The binder covers a patch of helices and neighboring loops on the self-protective colicin-like immunity protein from Burkholderiaceae, a surface that mixes acidic and hydrophobic side chains. Nothing here was made or tested in a laboratory: every structure and outcome is computed.

The target: MKDSEIDYVLVKEKLLSVLDRYKDVLDGETLDSVEHFIAHDEYEMAYEGLFIELMKIHFNPSDIDMNVYLKIGEILNLDKESIFDSEFWVHLTEYVKGVYNV

The starting nanobody, our first running best: QVQLVESGGGLVQAGGSLRLSCAASGFTSSILAMHWYRQAPGKEREWVAAIAGTGAFTHYADSVKGRFTISRDNAKNTVYLQMNSLKPEDTAVYYCNVATKPGPGNKQRYWGQGTQVTVSA

Predicted complex (target, then binder):
């Protein structure tokens, strides 16, 4: 559901939660850039960048509630328009399914 | 007025190297990402590489991974594409693309005029 009242407080809270959970395994440039995007209300950039890097380090999607994060990505319209990876949503959804199914 | 100016293209032998530059000016909104695309004659334009406006995140098409490096000079608003181990298949016009977000739900993309890269066998 797309509405005009996206709860950016919730989006920020959930992105910071994942960032904190993986802070010891993500590199410093990634942490700094995601924090920069969140601080400047660029939540789409923060989300896409964070999950691209999490997939590179082979995070286990069962460690966090991916149903919530996939919903947030849809709220941010990243299922239709991405910024870095033109196939971001396909890659993320395949990653979640492939790890779960393997 | 937004301007993207590519430079650094040319003729090079297979196995050689080139460094492309894209100077960005006239942007009134934050730059989210900068990209390189390429288009060979008679083919569709294809994405090559991306870098975040912060300079941190980079992402590459499989066909160039390990050979090309995208980078950004934050002070100059300039993005670079270092192209090593060039192949005849890399022959194309290379385009710089900038993504911005002037407002919520409003993303815009800007294109440069392109620079020709020709790789001879």
């Amino acid at each position: 559901m797309k509405d005009s009242e996206i709860d950016y407080v919730l989006v920020k809270e959930k992105l910071l939660s994942v960032l904190d959970r993986y802070k010891d395994v993500l590199d410093g440039e990634t942490l700094d850039s995601v924090e920069h995007f969140i601080a400047h209300d660029e939540y789409e950039m923060a989300y896409e960048g964070l999950f691209i890097e999490l997939m590179k380090i082979h995070f286990n999607p069962s460690d966090i509630d991916m149903n919530v994060y996939l919903k947030i990505g849809e709220i941010l319209n990243l299922d239709k328009e991405s910024i870095f990876d033109s196939e971001f949503w396909v890659h993320l959804t395949e990653y979640v399914k492939g790890v779960y199914n393997v | 007025q937004v301007q993207l100016v590519e430079s650094g293209g040319g003729l090079v032998q297979a196995g050689g190297s080139l460094r492309l530059s894209c100077a960005a000016s006239g942007f009134t909104s934050s730059i989210l990402a900068m990209h390189w695309y390429r288009q060979a004659p008679g083919k569709e334009r294809e994405w090559v590489a991306a870098i975040a406006g912060t300079g941190a995140f980079t992402h590459y098409a499989d066909s160039v991974k390990g050979r090309f490096t995208i980078s950004r000079d934050n002070a100059k608003n300039t993005v670079y594409l270092q192209m090593n181990s060039l192949k005849p298949e890399d022959t194309a016009v290379y385009y710089c693309n900038v993504a911005t977000k002037p407002g919520p739900g409003n993303k815009q993309r800007y294109w440069g005029q392109g620079t020709q890269v020709t790789v001879s066998a």

Numbering is sequential along each chain, with no antibody scheme. Edited residues always belong to the binder, and the partners they touch belong to the target.

What happens with L32K, at a CDR1 leucine resting on the target's E42 and M45? The variant is less likely to bind, by the model, and has no reliable pose. Although a glutamate is nearby, a charge may sit poorly against the methionine.

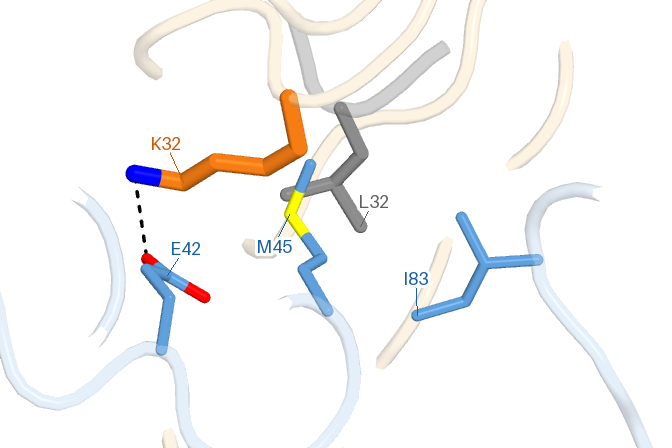
L32K near E42, M45 and I83, with the old side chain gray, the new one orange and target residues blue. Here and below, any dashes link polar atoms that lie close in one sampled model; the description keeps to bonds found in a majority of the models.

How about L32F at the same spot, with I51P, where the isoleucine only grazes target F84? The pair underperforms in silico, and its placement is uncertain. Either the rigid ring or a proline distorting the start of CDR2 could be responsible.

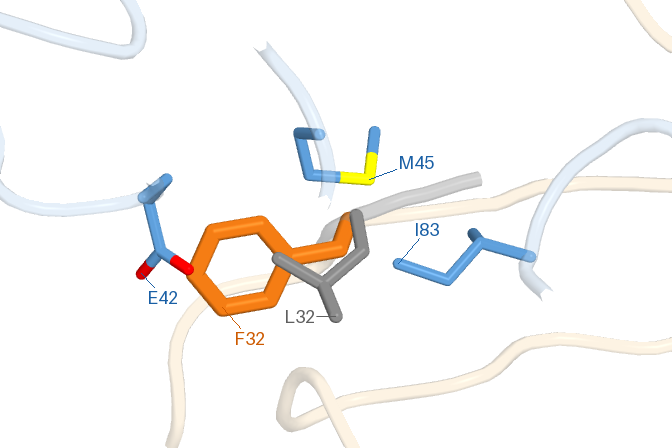
L32F beside target E42, M45 and I83.

Suppose L32M is paired with R109K, at a CDR3 arginine that brushes target S82 and I83? Together they are predicted to be harmless but no improvement, so neither is kept. M32 still lies against M45, plausibly filling leucine's role, and K109 forms a salt bridge with E81.

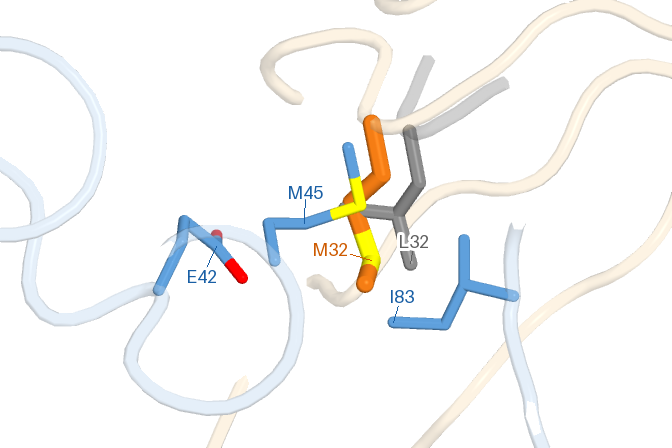
L32M with target E42, M45 and I83.

What if L32Y comes with A33Q and K107R? Binder A33 lightly touches target I83 and F84, and K107 skims E44, E81 and I83. The variant is about level by the score and is set aside. The pose shifts: Y32 only grazes E42, Q33 hydrogen-bonds to E42 and rests on M45, and R107 pairs with E44. Binder K101 loses its own bridge to E44 and A50 leaves F84, so gains and losses may cancel.

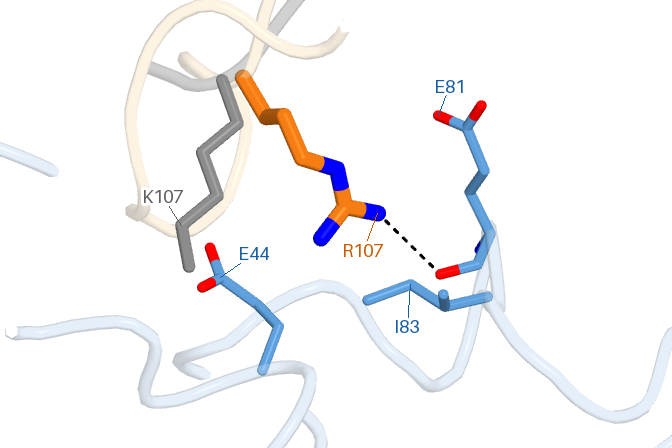
K107R among target E44, E81 and I83.

How do L32I, H35D and R109F fare, given that binder H35 hydrogen-bonds to the backbone of target I83? They are expected to hurt, and no dependable pose emerges. Aspartate could lose that bond and brings negative charge to an acidic target, though the other edits may share the blame.

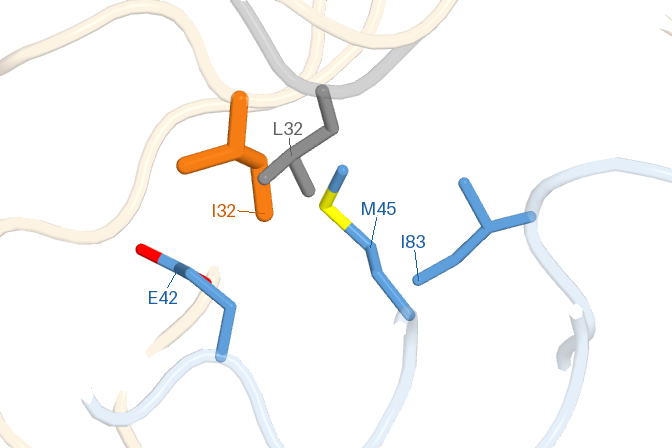
L32I next to target E42, M45 and I83.

Now take L32V with F57I, at a CDR2 ring lying across target T30, S33, V34, F37, G49 and F84: what follows? The variant is inferior by the score, with no clear placement. Both side chains shrink, and isoleucine probably cannot cover the ring's broad footprint.

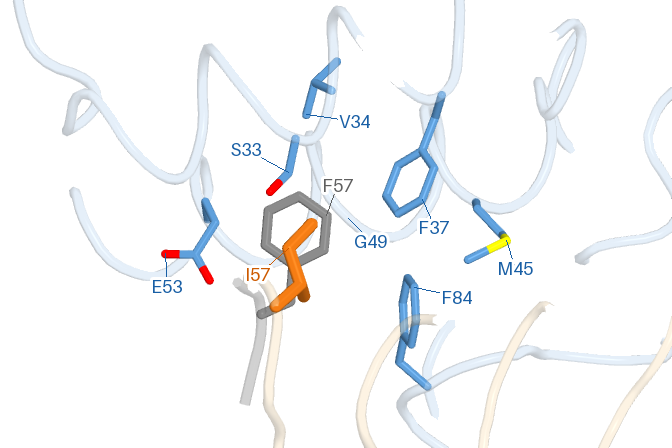
F57I amid target S33, V34, F37, M45, G49, E53 and F84.

What about three CDR3 edits, K101R, P104R and R109N? K101 bridges to target E44, P104 has no steady partner, and R109 has only its slight contacts. This variant outperforms in silico and becomes the running best. R101 bridges to both E42 and E44, while R104 bridges to E44 and hydrogen-bonds to Y8 and the D41 backbone. N109 makes no lasting contact. Arginines probably suit this acidic cluster, but no edit can be credited alone.

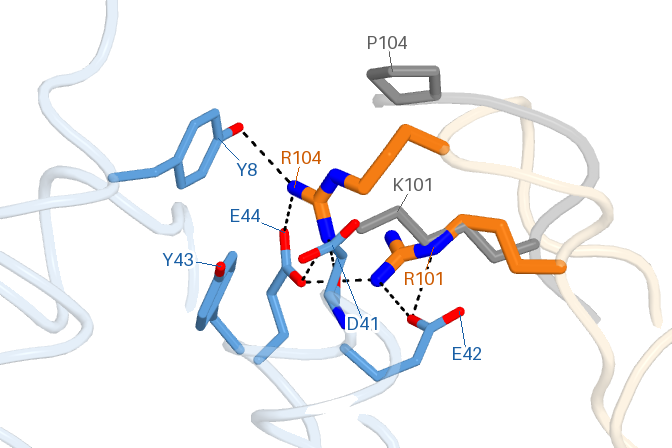
P104R and K101R with target Y8, D41, E42, Y43 and E44.

From there, what do L32G and T54S do? L32 now rests on target E42 and I83, while T54 hydrogen-bonds to S33 and lies against H36 and F37. The pair is predicted to be very harmful, leaving no trustworthy pose. Both edits remove nonpolar surface, and glycine may also loosen CDR1.

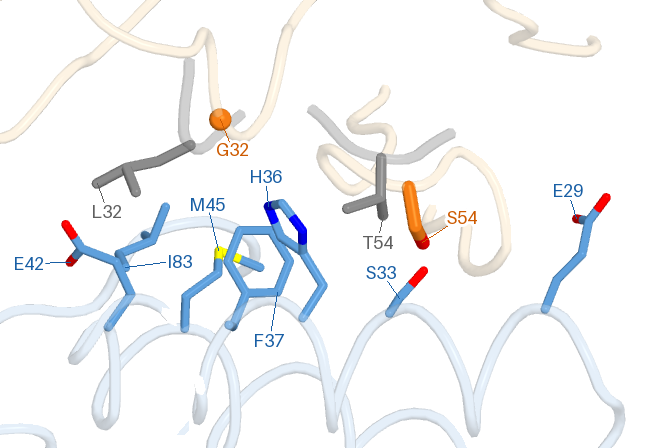
T54S and L32G with target S33, H36, F37, E42, M45 and I83.

What comes of G103M, where the glycine just brushes target E42? It is expected to hurt. The methionine finds no steady partner, and neighboring R104 loses its contacts with Y8 and its bond to the D41 backbone. The glycine may permit a loop shape that positions the arginine.

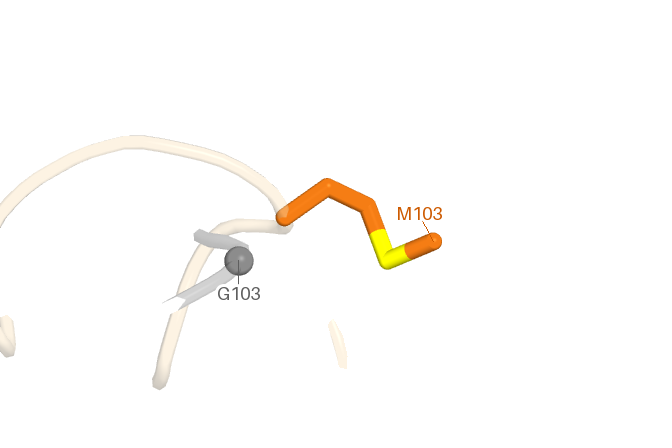
G103M, with no target residue close enough to be drawn.

And if A33G joins R101Q, when binder A33 now rests on target F84 and R101 bridges to E42 and E44? The variant is far less likely to bind, by the model, and cannot be placed reliably. Glutamine cannot form salt bridges and glycine has no methyl to offer F84, so either loss could matter.

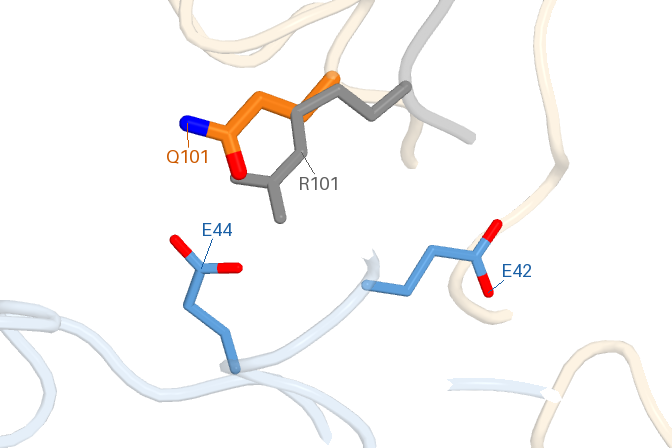
R101Q beside target E42 and E44.

What is the effect of A52Y, at a CDR2 alanine lying against target F37 and F84? It underperforms badly in silico, with no settled pose. The space by those two rings is probably too tight for a third.

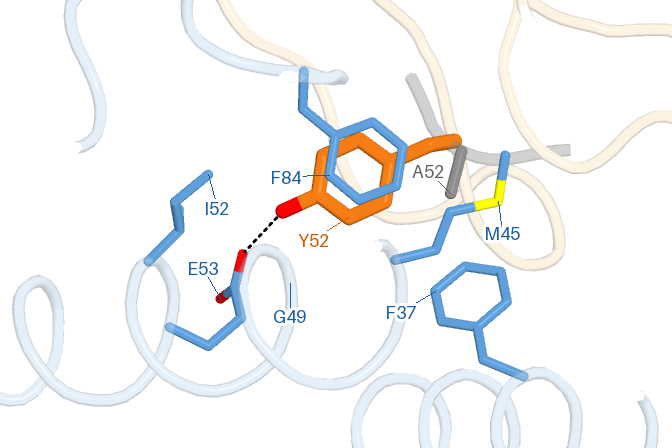
A52Y among target F37, M45, G49, I52, E53 and F84.

How does F57Y go, now that the ring touches target M45 and E53 as well as its earlier partners? By the score it is far inferior, and the pose becomes uncertain. Only a hydroxyl is added, which suggests that this site lacks room or a bonding partner for it.

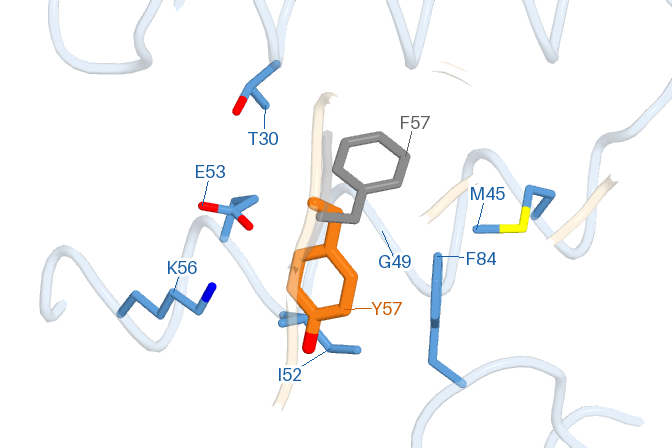
F57Y with target T30, M45, G49, I52, E53, K56 and F84.

What of L32S, G53S and R104N together? L32 rests on target E42 and I83, binder G53 grazes F37, and R104 engages Y8, D41 and E44. The set is predicted to be harmful. S32 hydrogen-bonds to E42 and touches M45, and S53 still only grazes F37, but N104 holds nothing steadily. Binder A33 and H35 also stop packing against F84. Losing arginine's reach and charge is one plausible cause.

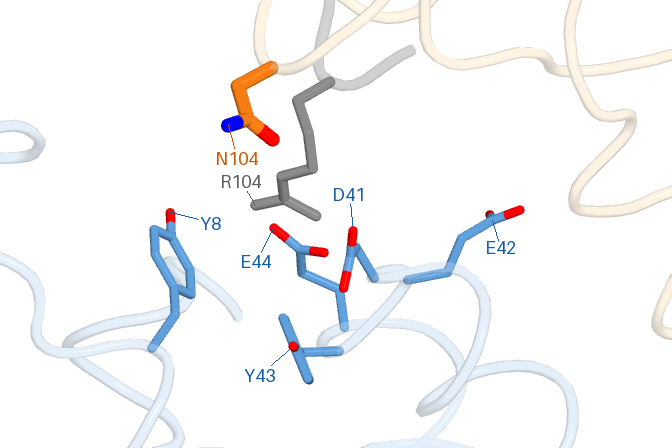
R104N near target Y8, D41, E42, Y43 and E44.

Where do H35N, A52S and F57M lead? All three old residues touch target F84, with H35 also bonding to the I83 backbone and A52 and F57 touching F37. The variant underperforms heavily in silico and yields no credible pose. Reworking so much of the hydrophobic contact at once probably disrupts its fit.

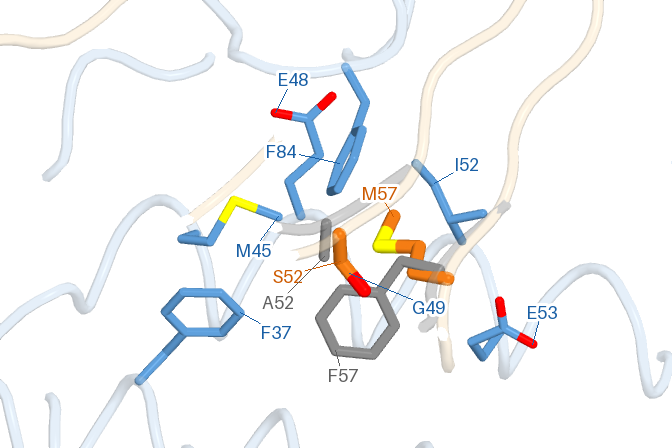
F57M and A52S with target F37, M45, G49, I52 and F84.

What does A52W do to the alanine's contact with target F37 and F84? It is expected to hurt greatly, and the binder has no convincing placement. As with tyrosine, crowding is the likely reason.

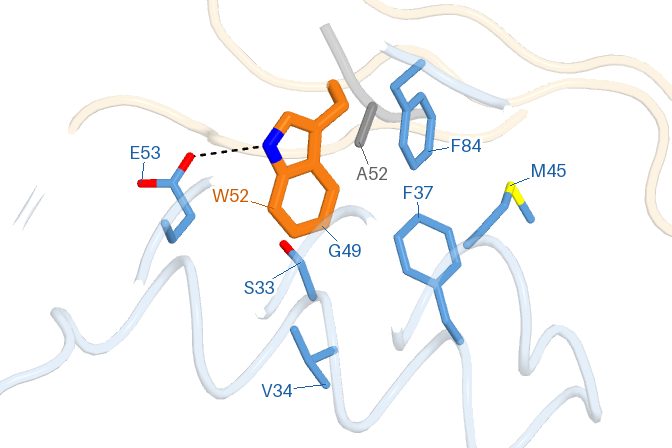
A52W amid target S33, V34, F37, M45, G49 and F84.

What about G55T, at a CDR2 glycine with no steady target contact? The variant is far more likely to bind, by the model, and becomes the running best. T55 takes over the hydrogen bond to target S33 from T54 and lies against S33, H36 and F37. Framework residue W47 also gains packing and a backbone hydrogen bond with F84. Threonine seems to suit this partly polar helix face, offering both a hydroxyl and a methyl.

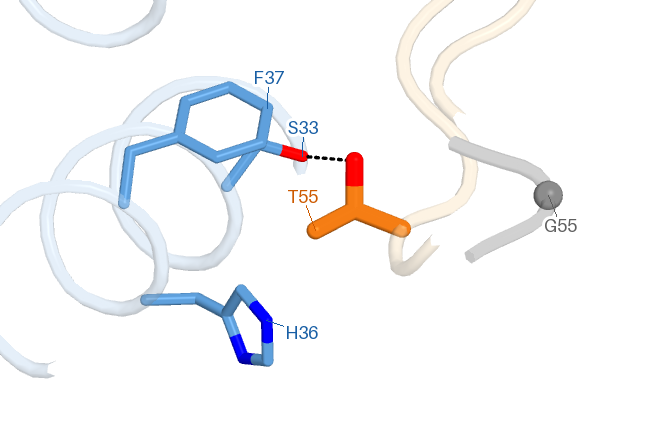
G55T beside target S33, H36 and F37.

What results from A52M with H59A? The alanine lies against target F37 and F84, while H59 rests on target I52 and D85 and hydrogen-bonds to target K56. The pair is far inferior by the score, with no reliable pose. Methionine may crowd position 52 as the rings seemingly did, but the loss of histidine's contacts could also contribute.

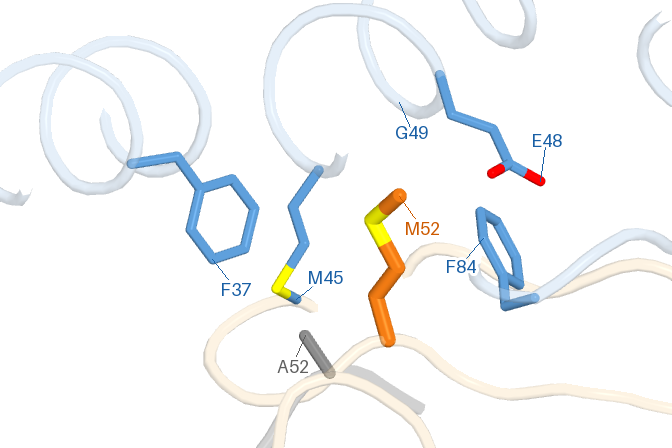
A52M among target F37, M45, E48, G49 and F84.

And M34L with A56N, where binder M34 has no steady target contact and A56 rests on target E29? These edits are predicted to be helpful and are kept. N56 hydrogen-bonds to E29 through backbone, L34 stays off the target, and R104 loses its bond to Y8. The contacts do not clearly explain the gain, which could come from either edit.

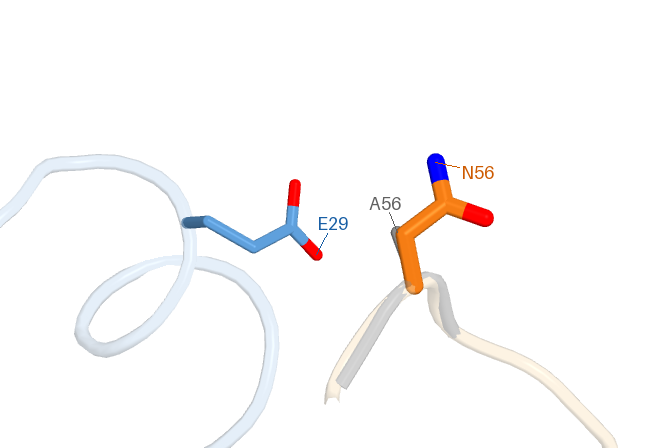
A56N next to target E29.

That variant is the overall best. It carries M34L, G55T, A56N, K101R, P104R and R109N, has a confidently modelled interface, and far outperforms the start in silico.

Its sequence: QVQLVESGGGLVQAGGSLRLSCAASGFTSSILALHWYRQAPGKEREWVAAIAGTTNFTHYADSVKGRFTISRDNAKNTVYLQMNSLKPEDTAVYYCNVATRPGRGNKQNYWGQGTQVTVSA

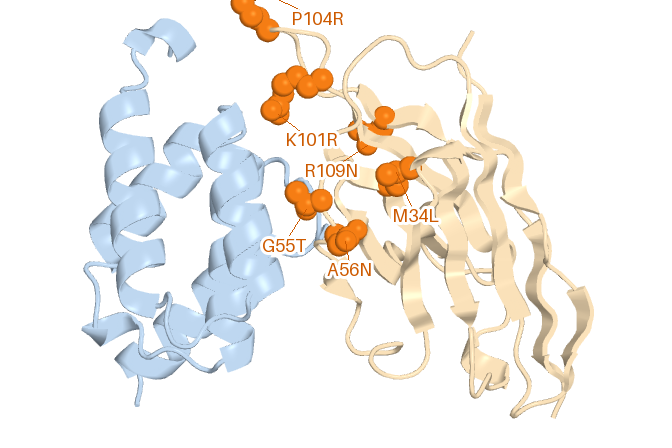
The final complex, with the target pale blue, the binder pale orange and side chains that differ from the start as orange spheres.

So what does this target want? The predictions favor a close fit around its F84, supplied by binder A33, H35, W47, A50, A52 and F57, with H35 and W47 also bonding to that loop's backbone. They favor alanine at 52 and phenylalanine at 57, leucine or perhaps methionine at 32 against target M45, and threonine at 55 against target S33, H36 and F37. At the edges, binder T54 bonds to target H36, N56 to E29, and H59 to K56 and D85.

In CDR3 they favor positive side chains facing the acidic residues, with binder R101 at target E44 and K107 at E81. Arginine at 104 arrived in an improved variant, but it is not among the final design's main contacts, so its role is less certain. The changes they disfavor are bulk at 52, a hydroxyl on the ring at 57, lysine at 32 and methionine in place of the glycine at 103.